# Reshaping a nanobody against a protein tyrosine phosphatase

The surface this nanobody covers combines a helical stretch rich in basic and polar side chains with loops that display acidic and aromatic ones. It belongs to a protein tyrosine phosphatase, an enzyme that removes phosphate from tyrosine.

Target sequence: MTSAEAPGPYRVMTVCTGNICRSPMAELVLRDRFEAAGLGGRVVVDSTGISDEERGNPIDRRARSVLAEHGYVVDGTHRARQVRAGDLAARDLVLAMTSQHARALRRLDGAGPVRMYRSFDPAAPRVGPDEPEHVLDIADPWYGGQQDFEDCLAEVEAAADGIVDFVRARLDG

Starting nanobody: DVQLVESGGGLVQPGGSLRLSCAASESLFYVFNMAWYRQGPGEQRELVAVILDNGSTKYADSVKGRFTISRDNAKNMVYLLMSNLRPEDTAVYYCNRNEDKPWGQGTQVTVSS

A model of the two together, with the target as the first chain:
Amino acid sequence: MTSAEAPGPYRVMTVCTGNICRSPMAELVLRDRFEAAGLGGRVVVDSTGISDEERGNPIDRRARSVLAEHGYVVDGTHRARQVRAGDLAARDLVLAMTSQHARALRRLDGAGPVRMYRSFDPAAPRVGPDEPEHVLDIADPWYGGQQDFEDCLAEVEAAADGIVDFVRARLDG
Amino acid sequence: DVQLVESGGGLVQPGGSLRLSCAASESLFYVFNMAWYRQGPGEQRELVAVILDNGSTKYADSVKGRFTISRDNAKNMVYLLMSNLRPEDTAVYYCNRNEDKPWGQGTQVTVSS
Repeated sequence: MTSAEAPGPYRVMTVCTGNICRSPMAELVLRDRFEAAGLGGRVVVDSTGISDEERGNPIDRRARSVLAEHGYVVDGTHRARQVRAGDLAARDLVLAMTSQHARALRRLDGAGPVRMYRSFDPAAPRVGPDEPEHVLDIADPWYGGQQDFEDCLAEVEAAADGIVDFVRARLDG
Repeated sequence: DVQLVESGGGLVQPGGSLRLSCAASESLFYVFNMAWYRQGPGEQRELVAVILDNGSTKYADSVKGRFTISRDNAKNMVYLLMSNLRPEDTAVYYCNRNEDKPWGQGTQVTVSS
């Protein structure tokens, strides 16, 4: 028996601070895009937060509203959860919503497959290995209004196709 | 457990300045939005200023242009530089993150001639 397990789905996790705004919005958008690409049976998407302060809470009401207005299905099953090192080890791709989230994730597991979410947006600045990642940050809409949630959703959507293309390439080898 | 300790308040004349400090014990301080609130006598607590995890700032209209929020992630500190103070800025000032954390004792700012 090899140490390799039989192939399971490709696992993607999005991460923000509280797991009620940015990362669950990204989770739902990515799930929708993977389904639309015919990859729903091969890719699993979830999300977590750096903090446990929102543990058990649903997606923020305002995030749910903006998702629904843009045609996404929000089924009410999300419960905010804090990330652990085992979560990183169990994922093929971990998508940080900001450079500070990426920093916290790398402190938790430096070998984890952490990438900036917006690094997959073809219109976003290209960031080299020694360049500051914060230019790729997605701002927290929590303290804002409707427009801030719309802006967050737009940034999440803008990177989604690039993420799907990246994962498809991994699946096809 | 997270503790937030406010300091730097005092008695100041109208038009004066103060710098408030908030010390946080959280080791992952840098992933949180931080905010200053204030509560005047008999008033509800109100949001004054926010600094997001990405460094962006937002201000209540009543303080915009006079107050500046900043943070030092290396020292786990949040600051509120208050300039051109007015008697209506008199309040106990509190720092907090996401309003879900327990409130600290706050720091009293009194603006009187």

Residues are numbered sequentially along each chain, without an antibody numbering scheme. All structures here are models, so every effect on binding is a prediction rather than a measurement. Each design makes swaps in the incumbent, the best nanobody up to that point, and is compared with it.

## L28W, N96V and E99P

In the binder's CDR1, Leu28 only grazes target Ile50, Ala104 and Arg107, while CDR3 residues Asn96 and Glu99 make no lasting contact. With L28W, N96V and E99P, predicted binding is stronger, and this design becomes the incumbent.

Trp28 settles against all three target residues, Pro99 meets target Trp142, and Val96 stays uninvolved. Added nonpolar contact may help, as may removing a negative charge near an acidic loop, but no swap can be credited individually.

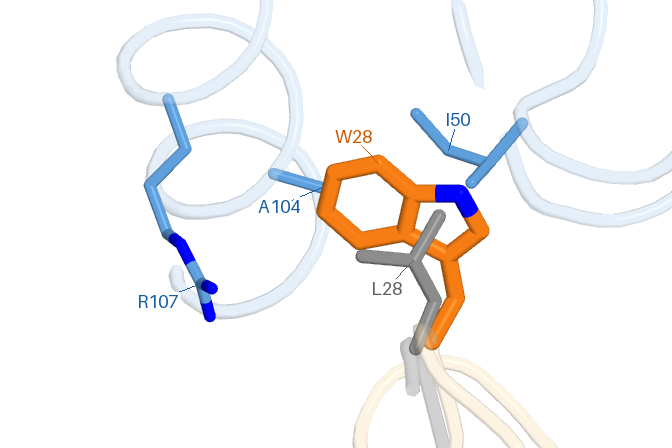
L28W beside target Ile50, Ala104 and Arg107, with the old side chain gray, the new one orange and target residues blue. In every panel, a dashed line is a polar contact in that particular model; the description keeps to bonds found in a majority of the models.

## Y30W, N33M and P99L

Binder Tyr30, in CDR1, lies against target Gln100, Arg103 and Ala104 and hydrogen-bonds to Arg107. Binder Asn33 hydrogen-bonds to target Asp140 and touches Tyr143, while Pro99 rests on Trp142. Together, Y30W, N33M and P99L make the nanobody far less likely to bind, by the model.

No reliable complex emerges. Losing the polar groups at 30 and 33 is one possible cause.

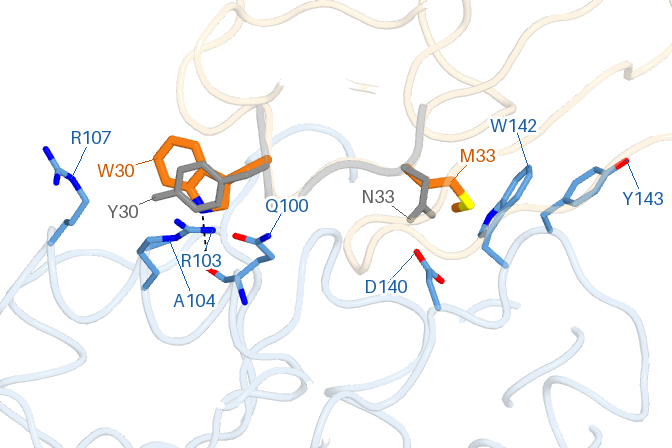
Y30W and N33M with target Gln100, Arg103, Ala104, Arg107, Asp140, Trp142 and Tyr143.

## Y30R, V50I and P99L

Y30R replaces the ring on the target helix, V50I enlarges a CDR2 residue touching target Tyr143, and P99L removes the proline beside Trp142. Predicted binding is much weaker.

The model cannot place this nanobody with confidence. An arginine near target Arg103 and Arg107 could be repelled, although either companion swap might also be responsible.

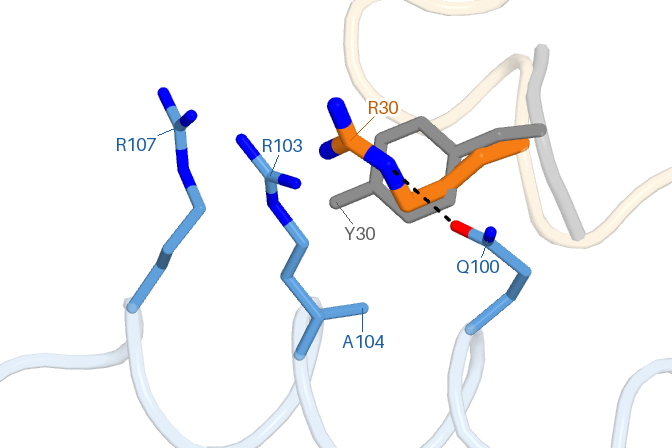
Y30R with target Gln100, Arg103, Ala104 and Arg107.

## F32P

Binder Phe32, in CDR1, covers target loop residues Thr17, Ser51 and Glu53. On its own, F32P is predicted to impair binding severely.

There is no dependable pose to inspect. Proline removes the aromatic ring and constrains the backbone, so it may both leave a gap and distort CDR1.

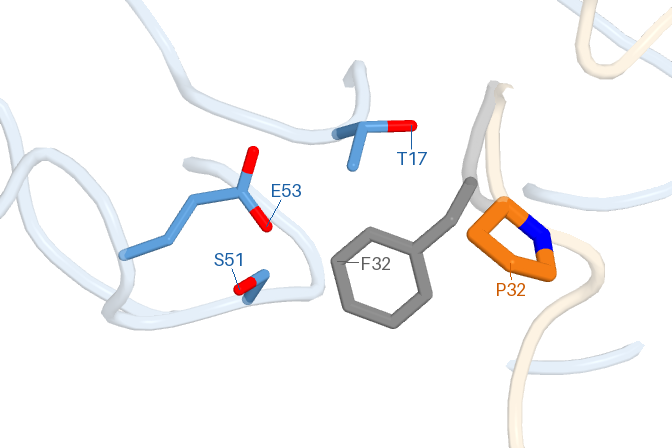
F32P with target Thr17, Ser51 and Glu53.

## V31I, N54T and N98R

Binder Val31 nestles among target Ile50, Gln100 and His101, with a backbone hydrogen bond to Thr17. Asn54 in CDR2 touches target Asp137, and Asn98 in CDR3 skims Glu53 and Glu54. After V31I, N54T and N98R, the modelled interaction gets weaker.

Ile31 and Thr54 preserve the old contacts, while Arg98 forms a salt bridge with target Glu54 and reaches Trp142. Binder Arg97 even gains a backbone hydrogen bond to Tyr143. These contacts do not explain the decline.

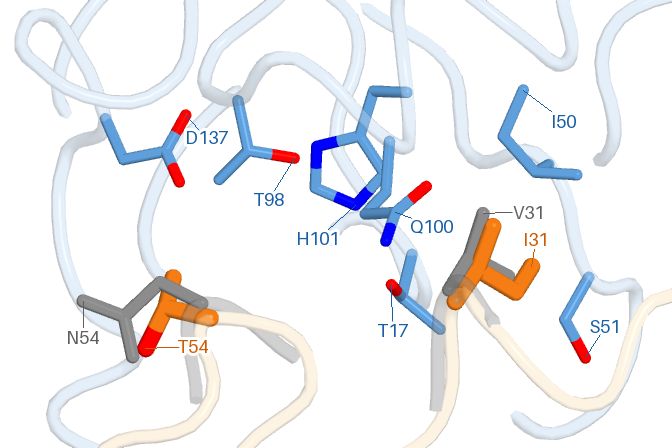
V31I and N54T with target Thr17, Ile50, Gln100, His101 and Asp137.

## W28L and N54D

W28L restores leucine where the binder's tryptophan meets target Ile50, Ala104 and Arg107, and N54D adds a charge beside target Asp137. Predicted binding is about the same, so the incumbent stays.

Leu28 only brushes Ile50 and Ala104, while Asp54 touches Asp137 and Ala139. Either the tryptophan contributes little or the swaps offset each other.

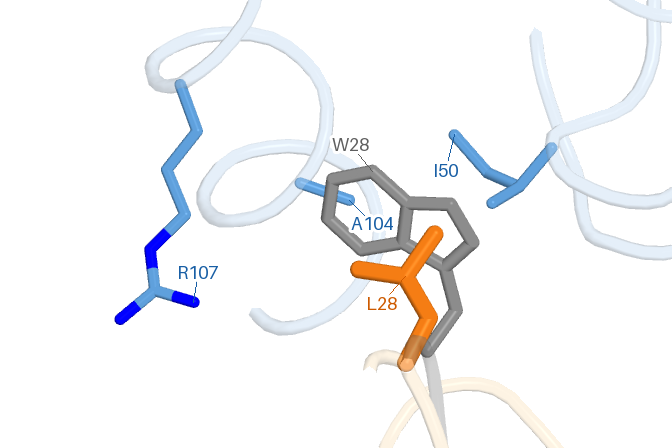
W28L with target Ile50, Ala104 and Arg107.

## Y30Q and P99N

Y30Q and P99N put amides in place of the binder's helix-facing tyrosine and its proline against target Trp142. The pair is predicted to impair binding.

Gln30 reaches only target Gln100. Asn99 keeps Trp142 and adds a hydrogen bond to Glu54, which makes the reduced coverage of the helix the likelier cause.

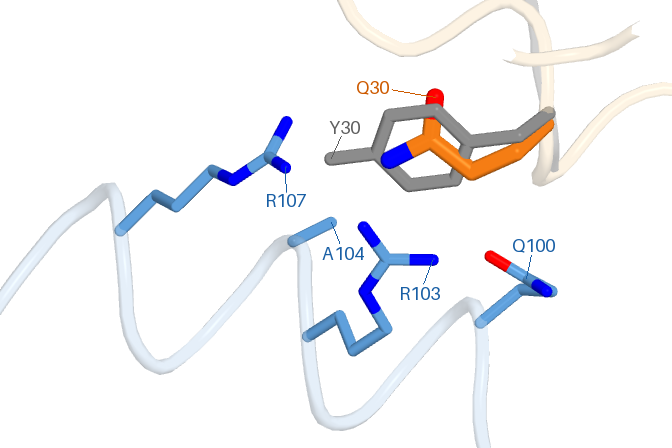
Y30Q with target Gln100, Arg103, Ala104 and Arg107.

## Y30H, F32L and D53S

Binder Tyr30 faces the helix and Phe32 the loops around target Ser51. Binder Asp53, in CDR2, forms a salt bridge with target Arg22 but also sits near the like-charged Asp140. With Y30H, F32L and D53S, the modelled interaction gets far weaker.

No convincing arrangement is found. Shrinking both aromatic residues while removing a salt bridge may take away too much at once.

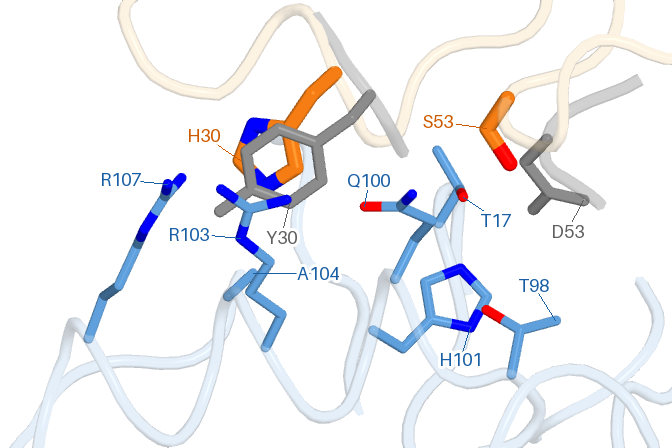
Y30H and D53S with target Thr17, Thr98, Gln100, His101 and Arg107.

## R97H

The binder's CDR3 residue Arg97 forms a salt bridge with target Glu53. R97H leaves predicted binding essentially unchanged and is not carried forward.

His97 touches Glu53 without pairing charges. The salt bridge therefore seems dispensable, perhaps because water competes well for these charged groups.

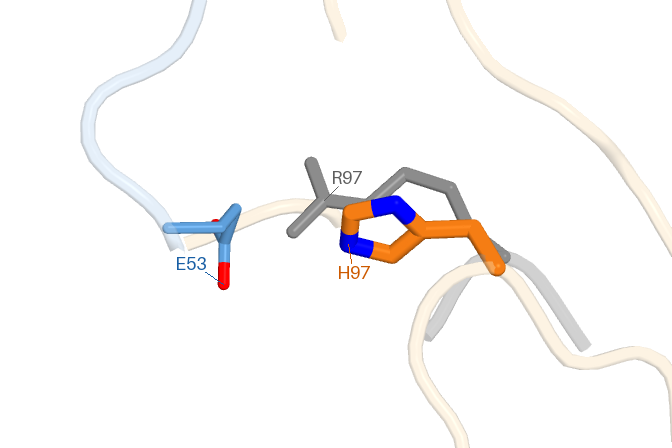
R97H with target Glu53.

## Y30S and V50L

Y30S trims the binder's ring on the helix to a small hydroxyl-bearing side chain, and V50L lengthens the residue against target Tyr143. By the model, this design is less likely to bind.

Ser30 hydrogen-bonds to target Gln100 but loses Arg103, Ala104 and Arg107. Leu50 keeps Tyr143, while the binder's framework residue Leu47 loses it. Either loss could matter.

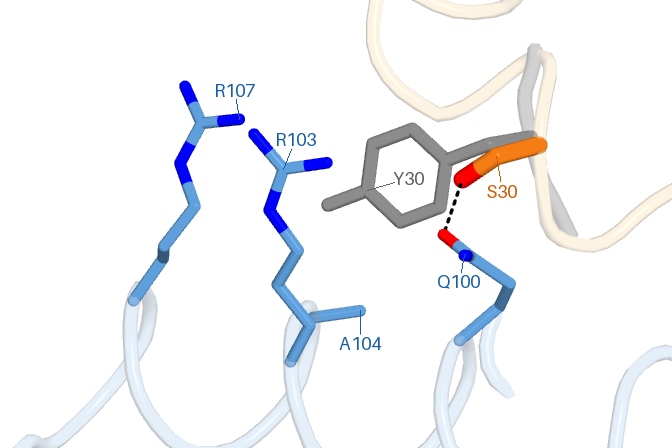
Y30S with target Gln100, Arg103, Ala104 and Arg107.

## W28F and F32Q

Binder Trp28 spans target Ile50, Ala104 and Arg107, and Phe32 covers Thr17, Ser51 and Glu53. Combining W28F with F32Q makes predicted binding weaker.

Phe28 touches Ile50 and Ser51 but leaves the helix, and Gln32 makes only faint contact with the old ring's partners. Since leucine was tolerated at 28 alongside N54D, suspicion falls more on position 32.

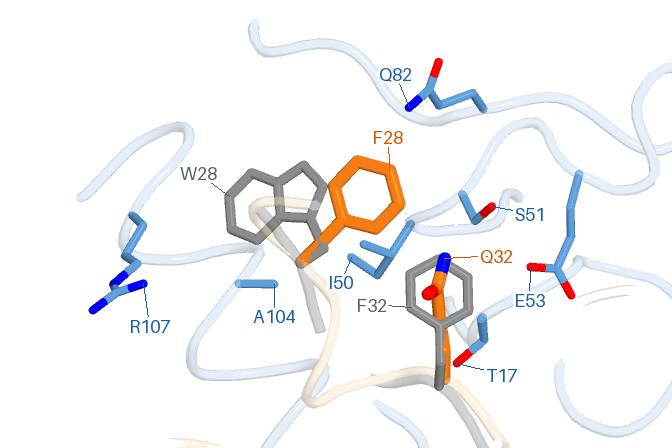
W28F and F32Q with target Thr17, Ile50, Ser51, Glu53, Ala104 and Arg107.

## F32Y and R97Y

F32Y adds a hydroxyl to the binder's ring over target Thr17, Ser51 and Glu53, while R97Y removes the arginine paired with Glu53. The modelled interaction gets stronger, giving a new incumbent.

Tyr32 keeps the ring's contacts and hydrogen-bonds to Ser51. Tyr97 hardly reaches Glu53, but binder Asn98 now hydrogen-bonds to it. The hydroxyl at 32 is a plausible source of the gain, though neither swap is tested alone.

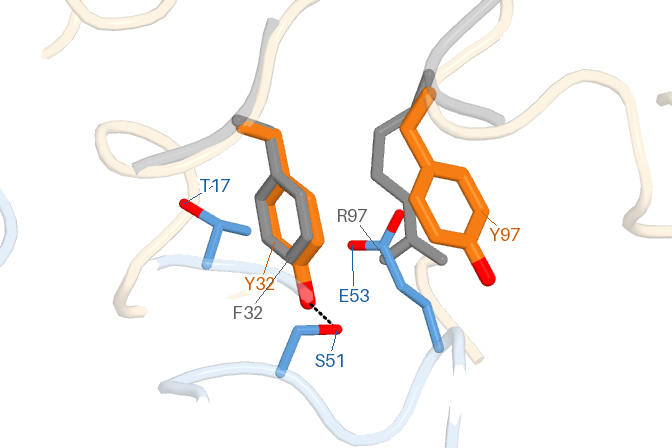
F32Y and R97Y with target Thr17, Ser51 and Glu53.

## N33S

Binder Asn33 hydrogen-bonds to target Asp140 and presses against both it and Tyr143. N33S is predicted to improve binding and joins the incumbent.

Ser33 retains the hydrogen bond and the Tyr143 contact with less bulk against Asp140, and binder Asn54 now reaches target Ala139. The smaller side chain may let this loop sit more comfortably.

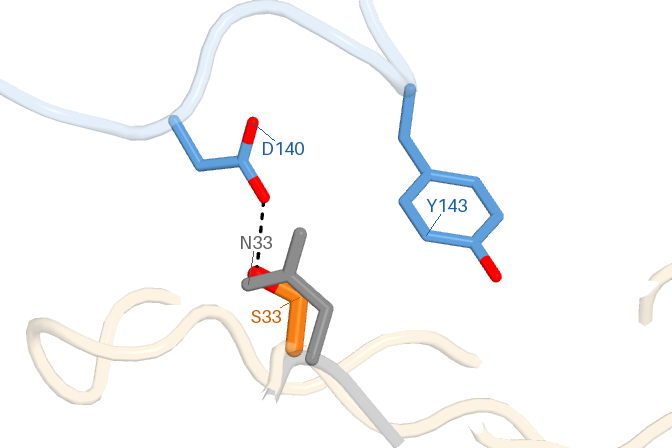
N33S with target Asp140 and Tyr143.

## V31N

Binder Val31 fits between target Thr17, Ile50, Gln100 and His101. With V31N alone, the model finds the nanobody much less likely to bind.

Asn31 keeps the backbone hydrogen bond but no longer fits snugly against Thr17 or Gln100, and binder Trp28 and Tyr30 both lose target Ala104. A polar amide probably suits this niche poorly and unsettles neighbouring CDR1 residues.

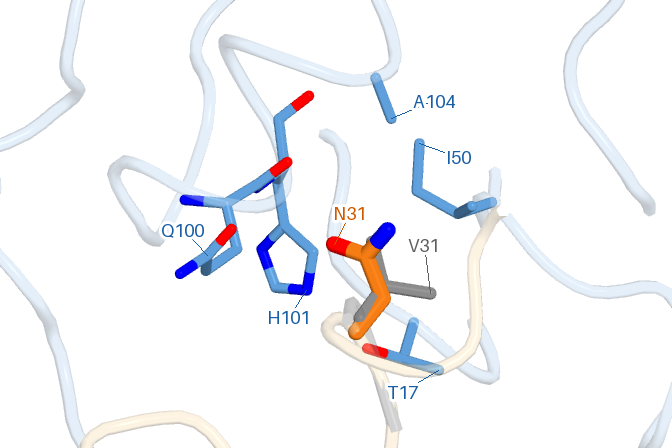
V31N with target Thr17, Ile50, Gln100, His101 and Ala104.

## Y30F, D53N and N54T

Y30F removes the binder's hydroxyl near target Arg107, D53N neutralises the partner of Arg22, and N54T alters the residue against Asp137 and Ala139. Predicted binding comes out weaker.

Phe30 still covers the helix but loses the hydrogen bond. Asn53 trades the salt bridge for a hydrogen bond to target Thr98, and Thr54 touches Thr98 and Asp137. The lost arginine interactions may outweigh any relief from repulsion by Asp140.

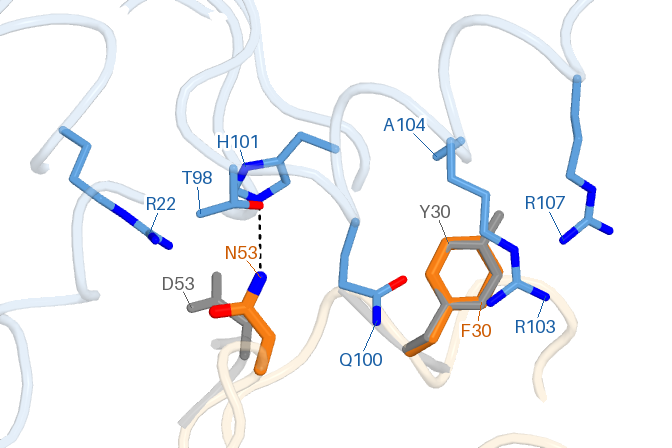
Y30F and D53N with target Arg22, Thr98, Gln100, Arg103 and Arg107.

## Y30L and Y32E

The binder's Tyr30 and Tyr32 hydrogen-bond to target Arg107 and Ser51, respectively. Y30L and Y32E together are predicted to impair binding greatly.

The model settles on no trustworthy complex. Both rings are gone, and a glutamate at 32 could repel target Glu53.

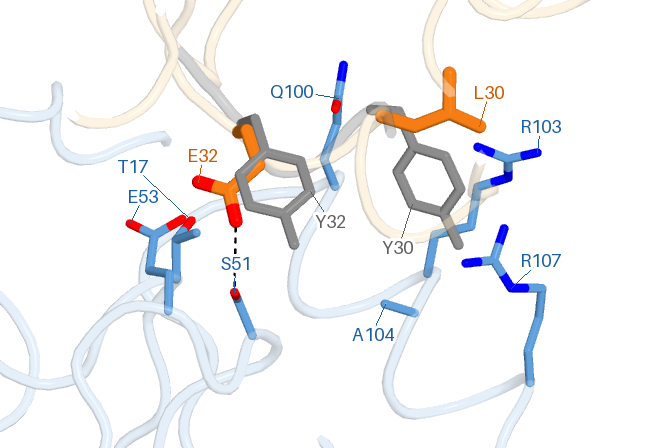
Y32E and Y30L with target Thr17, Ser51, Glu53, Gln100, Arg103, Ala104 and Arg107.

## The final nanobody

The best design carries L28W, F32Y, N33S, N96V, R97Y and E99P. Its predicted binding is far stronger than that of the starting nanobody, and its interface is modelled with confidence.

Final sequence: DVQLVESGGGLVQPGGSLRLSCAASESWFYVYSMAWYRQGPGEQRELVAVILDNGSTKYADSVKGRFTISRDNAKNMVYLLMSNLRPEDTAVYYCVYNPDKPWGQGTQVTVSS

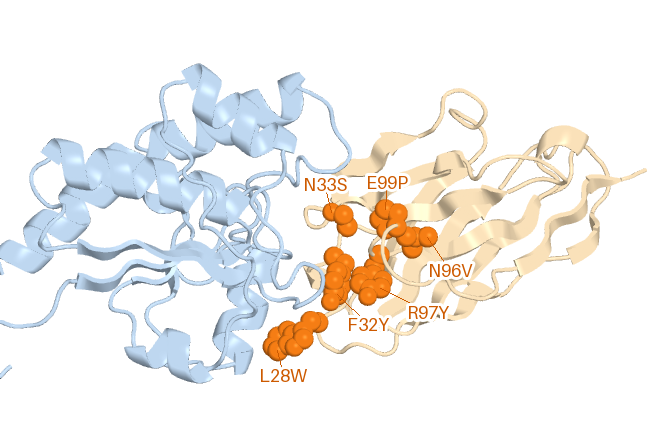
The whole final complex, with the target pale blue, the binder pale orange and side chains that differ from the start as orange spheres.

## What this target wants from a binder

The predictions favor an interface carried by CDR1. At binder position 30, they favor tyrosine, covering the helix and hydrogen-bonding to target Arg107. Every design replacing it fares worse, although all include other swaps. Position 31 suits a compact nonpolar residue such as valine, position 32 an aromatic ring, probably best as tyrosine reaching target Ser51, and position 33 a small hydrogen-bond donor for target Asp140.

Around this core, the favored design keeps binder Ala35, Leu47 and Val50 against target Tyr143, Pro99 against Trp142, and salt bridges from binder Asp53 to Arg22 and Lys58 to Asp148, though their individual worth is untested. Positions 28 and 97 appear more forgiving.

The models argue most directly against asparagine at 31 and proline at 32. They also discourage giving up the ring at 30 or 32, or assuming that an extra salt bridge will strengthen predicted binding.